# Mutating a nanobody against pyrimidine/purine nucleoside phosphorylase

The target was pyrimidine/purine nucleoside phosphorylase.

Target sequence: MSDRIDNVSVGKKANVFFDGKCVSHSVFFPDGSRKTVGVVLPHSKLTFNVGTPELMEISGGTCQVRIAGESGFKTYAEGSSFSVAANGSFDIHTDADAVHYVCSFG

Starting nanobody (VHH), numbered sequentially along the chain: QVQLVESGGGLVQAGGSLRLSCAASGIIFTNYFMAWYRQDPGKQRALVARITDEGGTYYDDSVKGRFTISRDNAKNTVHLQMNSLKPEDTAVYYCNAESVYTSLQYWGQGTQVTVSS

Here is the predicted structure of the unmutated complex.
Amino acid sequence: MSDRIDNVSVGKKANVFFDGKCVSHSVFFPDGSRKTVGVVLPHSKLTFNVGTPELMEISGGTCQVRIAGESGFKTYAEGSSFSVAANGSFDIHTDADAVHYVCSFG
Amino acid sequence: QVQLVESGGGLVQAGGSLRLSCAASGIIFTNYFMAWYRQDPGKQRALVARITDEGGTYYDDSVKGRFTISRDNAKNTVHLQMNSLKPEDTAVYYCNAESVYTSLQYWGQGTQVTVSS
Repeated sequence: MSDRIDNVSVGKKANVFFDGKCVSHSVFFPDGSRKTVGVVLPHSKLTFNVGTPELMEISGGTCQVRIAGESGFKTYAEGSSFSVAANGSFDIHTDADAVHYVCSFG
Repeated sequence: QVQLVESGGGLVQAGGSLRLSCAASGIIFTNYFMAWYRQDPGKQRALVARITDEGGTYYDDSVKGRFTISRDNAKNTVHLQMNSLKPEDTAVYYCNAESVYTSLQYWGQGTQVTVSS
């Protein structure tokens, strides 16, 4: 997994949600598609609800994730990823380390 | 409940203009990117133009210089000014709102644009 995303423009205003526990920036590709690059702060327990399918790639740290409809939590560390189906949801838990991610839509 | 209501479609001669409008309710408008998509029979919807919450714009190459997207955050509306229309612009056009936070999206009912030669 590359440590950089090339040939994108970046939205300067951050997306701040979950009372500041999750912060991301939108990045825009020349074809008009978008990803977000973000962080979930330490000691967070968040639930994400999605519209279109999402791919979450972990680029730093380690988290526990439970995808709705699957049994239990699984560990995802740097270099791993998980997919969430349309209109799905997932829980993500972080411990002492912040968790860094790239989210692809679509 | 979230609603996106399009208006302004119709029949127009090639070379003419139309202005599409979309009124949004039930969302915090400034938390959404607004966009217009088109759909041809048997195909998936294709992005025509998008305007971010901060006013940044994207246009498909086929409409650059002819179409202009704009938003009015005070009235919760987005518009598509369509100039120099061509028969190939004929399609159903959909208003779209996409969350700045996630992949959550809402769609309008669509409005037909027909450009006759």

All structures and outcomes described here were predicted by computation, and none was verified by measurement.

## 1. Mutant F33Y/L104V

The starting nanobody served as the first template. Its Phe33, in CDR1, lay against target Phe28 and Arg34, while its Leu104, in CDR3, only grazed target Gly51. After F33Y/L104V, the binder was predicted to hold the target more loosely than the template did.

The mutant could not be placed reliably on the target, so its contacts were unknown. With two mutations made together, this result alone could not assign the loss to either. The pair was not kept.

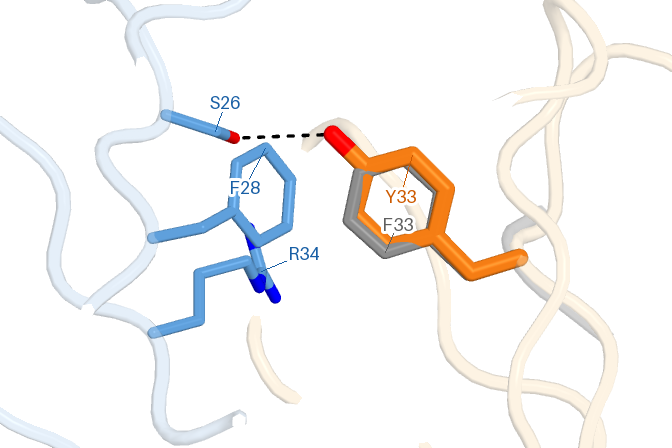
F33Y beside target Ser26, Phe28 and Arg34, with the old side chain in gray, the new one in orange and target residues in blue. Dashes in these pictures mark polar contacts in a single prediction; the text counts only contacts that most of the models share.

## 2. Mutant L104V

L104V alone shortened the binder leucine that brushed target Gly51. In summary, the mutation was a predicted setback, and it was dropped.

No dependable binding mode emerged, and so slight an original contact did not explain the loss. Valine branches close to the backbone and may have altered the shape of CDR3. Whatever the cause, L104V could have accounted for the first result without any harm from F33Y.

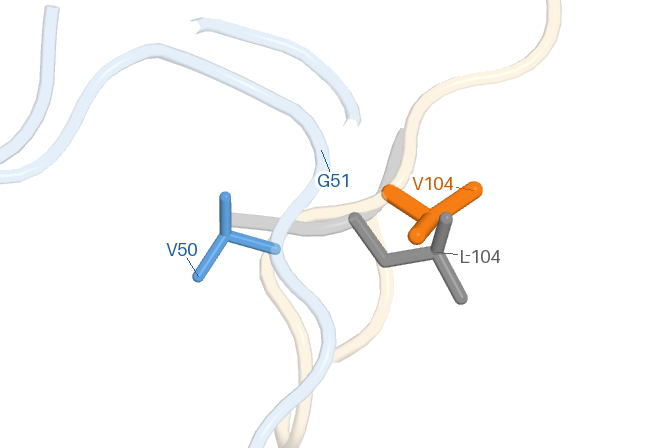
L104V with target Val50 and Gly51.

## 3. Mutant Y58F/L104V

Y58F/L104V paired the same shortening near target Gly51 with removal of a hydroxyl in CDR2. Binder Tyr58 had rested on target Asp31 and Gly32 and hydrogen-bonded to the Asp31 backbone. One would expect this mutant to bind more weakly than the template, which was retained.

Its position on the target was uncertain. Phenylalanine cannot make the hydroxyl's hydrogen bond, but because L104V was unfavorable by itself, the cost of losing that bond could not be judged.

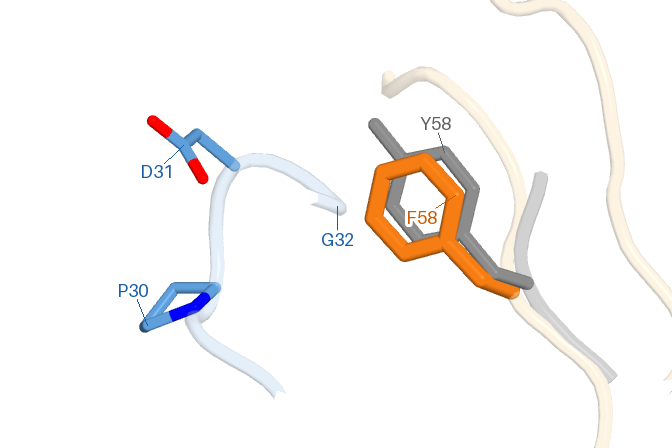
Y58F with target Pro30, Asp31 and Gly32.

## 4. Mutant S99P

S99P replaced binder Ser99, a CDR3 residue whose backbone hydrogen-bonded to target Arg34. The change was computed to hurt binding severely and was discarded.

The prediction offered no trustworthy complex. Proline lacks an amide hydrogen and restricts backbone rotation, so it probably disturbed a stretch of loop that met the target through its main chain.

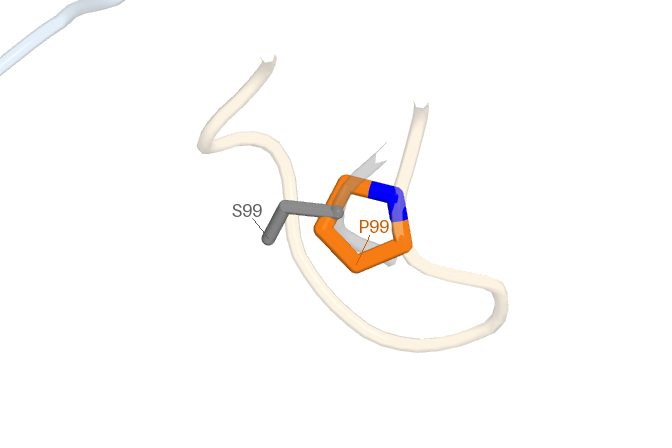
S99P, with no target residue near enough to be drawn.

## 5. Mutant F33Y/Y101L

F33Y/Y101L added a hydroxyl to the binder ring facing target Phe28 and Arg34, and put leucine in place of binder Tyr101, which touched target Asn15 and Phe17. Bearing these mutations, the binder was predicted to bind far less strongly, and the template stayed as it was.

No new contacts could be assigned with confidence. The result counted against this combination on this template, but did not show how either mutation would behave separately.

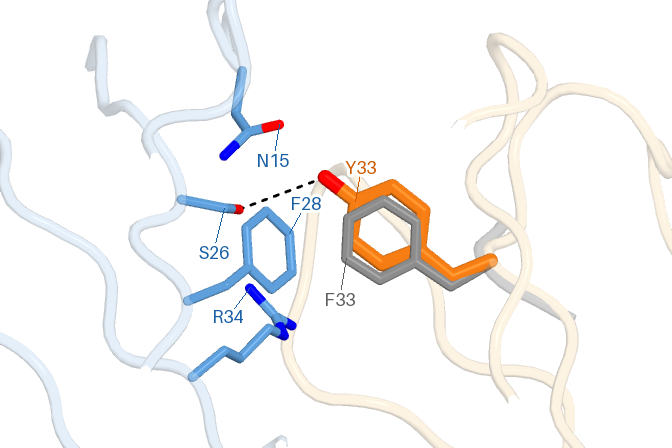
F33Y with target Asn15, Ser26, Phe28 and Arg34.

## 6. Mutant F33Y/E98T

F33Y/E98T altered two binder neighbors of target Arg34: Phe33, which leaned on it and on target Phe28, and Glu98, which formed a salt bridge with it. Predicted binding after these mutations was greatly reduced, and neither was carried forward.

The mutant had no well-defined placement. Threonine is short and uncharged and could not have preserved the salt bridge, a plausible cause of the loss, although E98T was not tested alone.

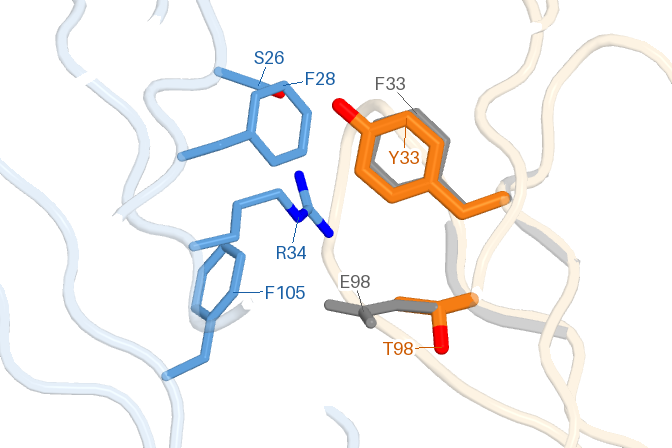
F33Y/E98T laid onto the template's pose, with target Ser26, Phe28, Arg34 and Phe105.

## 7. Mutant F33D/S103H

F33D/S103H removed the binder ring beside target Phe28 and Arg34 and enlarged binder Ser103. That serine nestled against target Thr52, Glu54 and Phe105, making hydrogen bonds to Glu54 and to the backbone of Gly51 and Thr52. After the two mutations, the modelled hold on the target was much looser than the template's, and both were rejected.

No reliable arrangement was found. Aspartate may have been too polar for its aromatic neighbor, histidine may have been too bulky for the serine's site, or both.

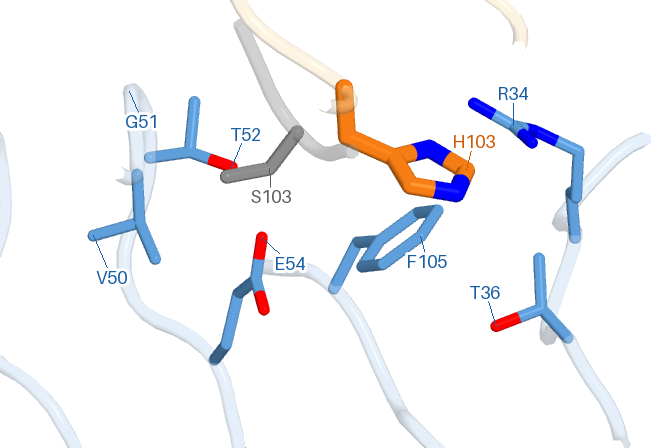
S103H superimposed on the template's pose, with nearby target residues including Gly51, Thr52, Glu54 and Phe105.

## 8. Mutant T52I

T52I exchanged binder Thr52, which contacted target Phe28 from CDR2, for a larger, nonpolar residue. The prediction amounted to a major setback, so threonine stayed.

The complex was too uncertain to inspect. Although a hydrophobic side chain often suits an aromatic surface, binder Phe33 and Arg50 also touched Phe28, and there may have been little room for more bulk.

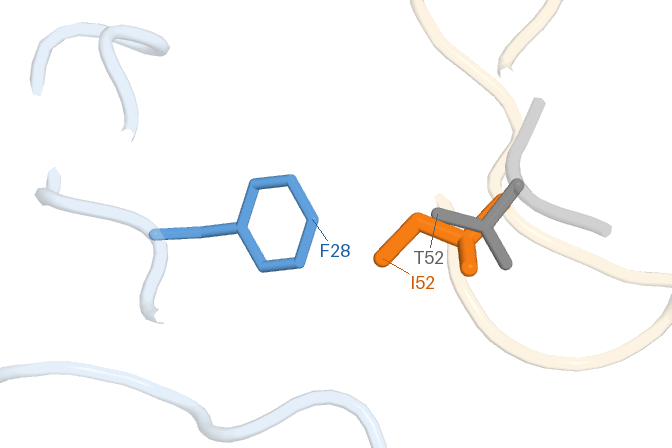
T52I next to target Phe28.

## 9. Mutant S103V

S103V changed only the binder serine that hydrogen-bonded to target Gly51, Thr52 and Glu54 and touched Phe105. Compared with the template, this mutant would be expected to bind far more weakly. It was set aside.

No credible bound structure resulted. Valine is fairly small but has no hydroxyl, so the loss suggested that this site depended on serine's hydrogen bonding, its compact shape, or both. The same reading fitted the earlier histidine mutant.

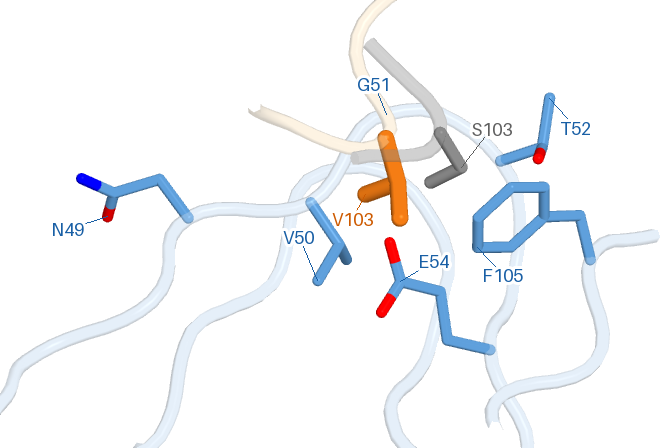
S103V laid onto the template's pose, with target Asn49 through Thr52, Glu54 and Phe105.

## 10. Mutant T102K

T102K placed a long, positively charged side chain at binder Thr102, whose backbone hydrogen-bonded to target Arg34. The change badly hurt predicted binding and was not adopted.

The mutant's contacts could not be established. A backbone bond can in principle survive a side-chain replacement, so lysine may instead have shifted the loop or brought an unfavorable charge near Arg34.

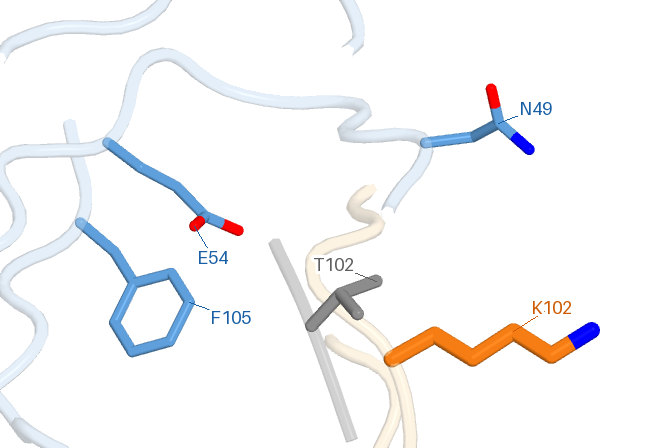
T102K with target Asn49, Glu54 and Phe105.

## 11. Mutant S99Y/Y101L

S99Y/Y101L in effect moved a tyrosine two places along CDR3. Binder Ser99 had made a backbone hydrogen bond to target Arg34, and binder Tyr101 had lain against target Asn15 and Phe17. Bearing both mutations, the binder was predicted to bind much more strongly, and it became the new template.

Tyr99 kept the backbone bond and added contact with target Phe17, while Leu101 settled against target Phe17 and Phe48. Binder Asn31 and Val100 also reached Phe17. Farther along the loop, binder Ser103 switched its backbone-to-backbone hydrogen bond from target Thr52 to Gly51.

The gain probably came from enclosing the hydrophobic Phe17 ring more fully. Neither mutation could be credited alone, and Y101L had fared poorly when paired with F33Y, which suggested that its value depended on its neighbors.

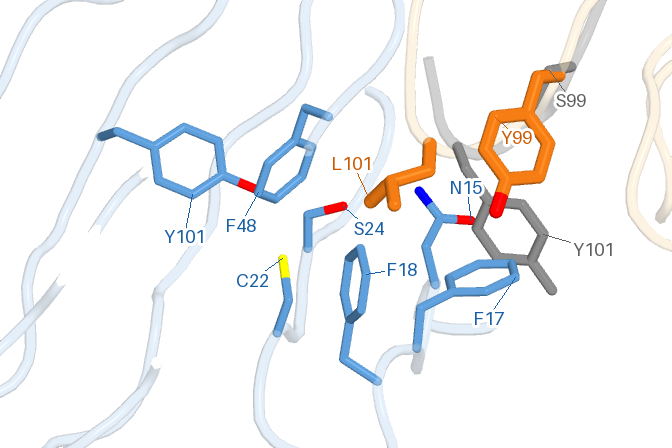
S99Y/Y101L among target residues including Asn15, Phe17, Phe18 and Phe48.

## 12. Mutant D53S/Y58R

D53S/Y58R changed CDR2 of the new template. Binder Asp53 had made only glancing contact with target Lys13, whereas binder Tyr58 lay along target Asp31 and Gly32 and bonded to the Asp31 backbone. Computed binding after these mutations was sharply reduced, and the pair was abandoned.

No convincing placement was obtained. Removing a negative charge near Lys13 could have mattered, as could trading a flat ring for a flexible arginine, but the two effects were not separated.

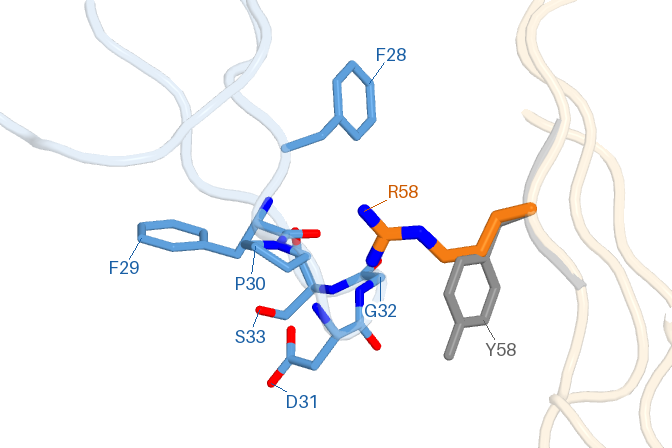
Y58R superimposed on the template's pose, with target Phe28 through Ser33.

## 13. Mutant F33M/L104N

F33M/L104N replaced the binder ring against target Phe28 and Arg34 with a flexible chain. It also put a polar residue at binder Leu104, which skimmed target Asn49, Val50 and Gly51. After these mutations, the binder was expected to hold on far more loosely than the template, which was kept.

The bound geometry was unresolved. Methionine may have matched the target less well than a flat ring, and asparagine, like valine before it, may have supported CDR3 less well than leucine.

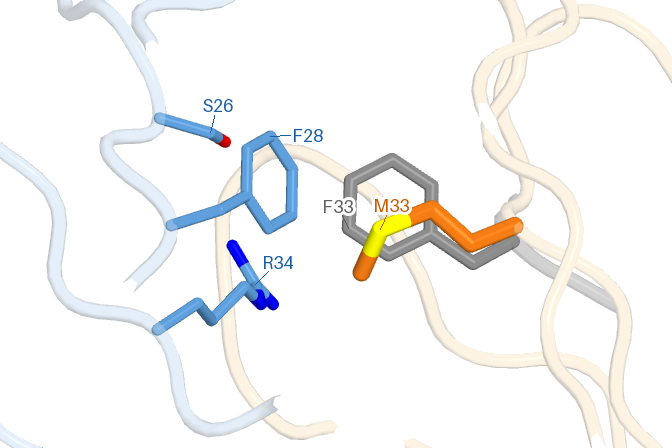
F33M with target Ser26, Phe28 and Arg34.

## 14. Mutant L101S

L101S put a small polar residue in place of binder Leu101, which contacted target Phe17 and Phe48. Overall it was a large predicted setback, and leucine was retained.

Ser101 still touched Phe17 but no longer reached Phe48. Binder Asn31, Tyr99 and Val100 all lost their contacts with Phe17 as well. Leucine therefore appeared both to cover a hydrophobic patch and to keep its neighbors in position around it.

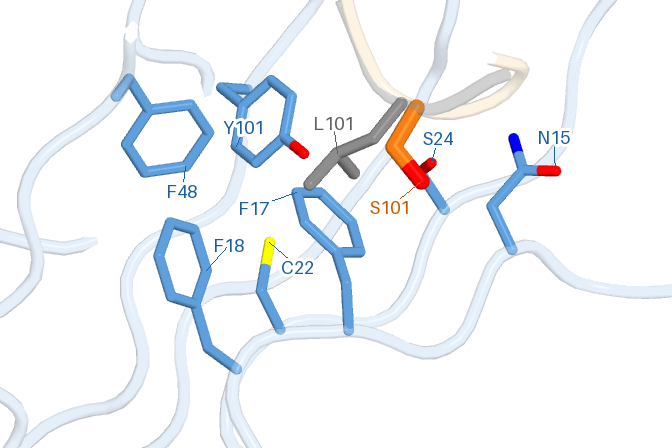
L101S among target residues including Phe17, Phe18 and Phe48.

## 15. Mutant F33Y

F33Y was made alone on the S99Y/Y101L template, adding a hydroxyl to the binder ring that lay against target Phe28 and Arg34. One would expect this mutant to bind more tightly than the template, and it was carried forward.

Tyr33 preserved both contacts and also touched and hydrogen-bonded to target Ser26. Elsewhere, binder Asp53 gained a salt bridge with target Lys13. The hydroxyl probably helped by finding a polar partner without sacrificing the ring's packing. The earlier losses involving F33Y may thus have reflected the accompanying mutations or the different CDR3 of the starting template.

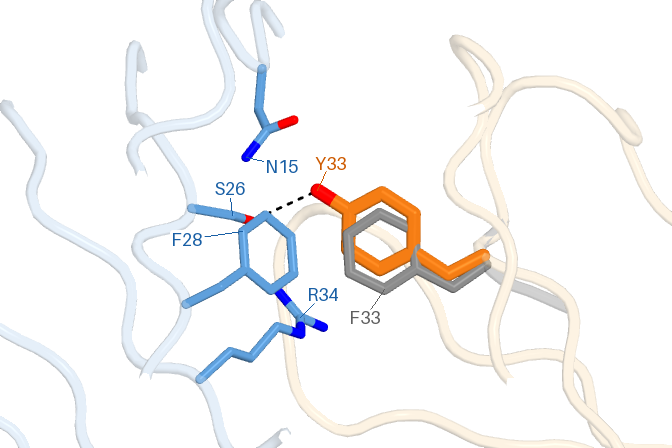
F33Y beside target Asn15, Ser26, Phe28 and Arg34.

## 16. Mutant Y99D

On the template now carrying Tyr33, Y99D replaced binder Tyr99, which rested on target Phe17 and bonded through its backbone to target Arg34. The change was predicted to hurt binding greatly and was rejected.

No secure binding mode remained. A short, charged aspartate was probably a poor partner for Phe17, and any attraction to Arg34 apparently did not compensate.

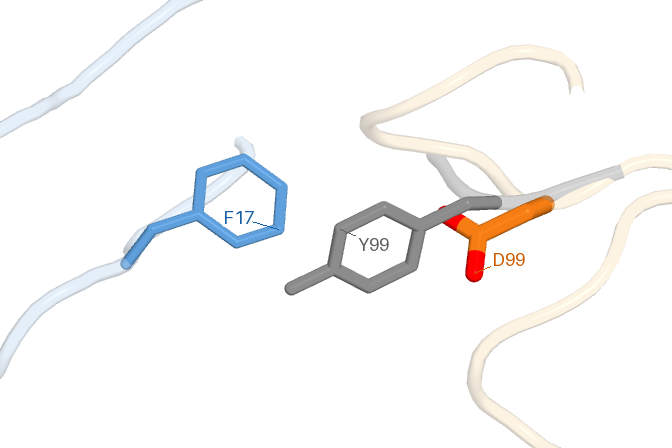
Y99D next to target Phe17.

## 17. Mutant Y99E/S103A

Y99E/S103A put a longer acidic residue at binder Tyr99, the neighbor of target Phe17 and Arg34. It also removed the hydroxyl of binder Ser103, a residue hydrogen-bonded to target Gly51, Thr52 and Glu54. With these mutations, the binder was computed to bind far less strongly, so the template stood.

Its contacts could not be read reliably. Both mutations were plausible causes, since glutamate resembled the unfavorable aspartate at position 99, and alanine, like valine at position 103, could make no side-chain hydrogen bonds.

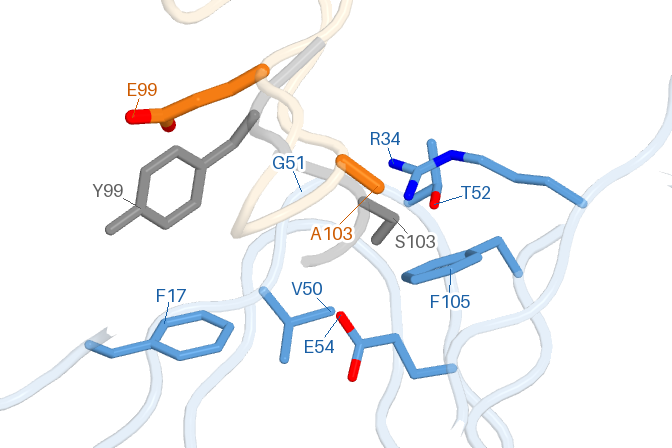
Y99E/S103A with target residues including Phe17, Arg34, Gly51, Thr52 and Glu54.

## The resulting design and what the predictions favored

The best design was mutant 15, which carried F33Y/S99Y/Y101L and was predicted to bind far better than the starting nanobody, with a confidently modelled interface.

Final sequence: QVQLVESGGGLVQAGGSLRLSCAASGIIFTNYYMAWYRQDPGKQRALVARITDEGGTYYDDSVKGRFTISRDNAKNTVHLQMNSLKPEDTAVYYCNAEYVLTSLQYWGQGTQVTVSS

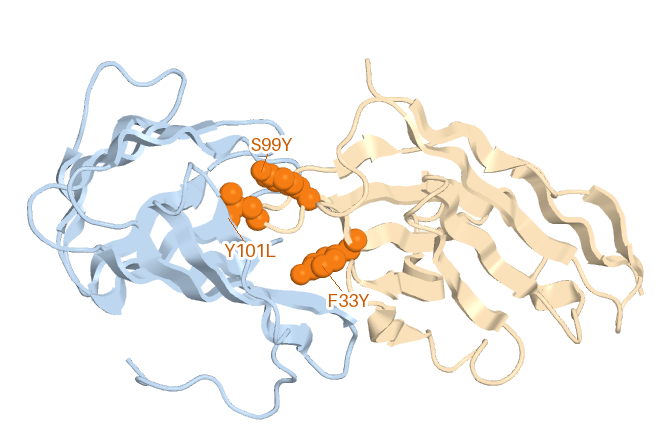
The whole final complex, with the target in pale blue, the binder in pale orange and the side chains changed by F33Y/S99Y/Y101L as orange spheres.

The predictions favored hydrophobic coverage of target Phe17 by an aromatic residue at binder position 99 together with leucine at 101, assisted by Asn31 and Val100. In the final complex, Leu101 also reached target Phe18 and Phe48. Around target Phe28, they favored tyrosine at binder position 33, whose hydroxyl could reach target Ser26, and a compact threonine at position 52.

Polar contacts completed the interface. Target Arg34 was held by binder Glu98 and the CDR3 backbone, while the small binder Ser103 bonded to target Gly51, Thr52 and Glu54. In CDR2, binder Arg50 and Tyr58 bonded to the target backbone at Gly32 and Asp31, respectively, and binder Asp53 paired with target Lys13.

Single mutations in the binder argued against proline or aspartate at 99, serine at 101, lysine at 102, valine at 103 or 104, and isoleucine at 52. The evidence against losing the ring at 33, or replacing Asp53, Tyr58 or Glu98, came only from double mutants and was less direct. Overall, the predictions favored a binder that covered more of the target's aromatic surface while keeping the surrounding hydrogen bonds and charge pairs.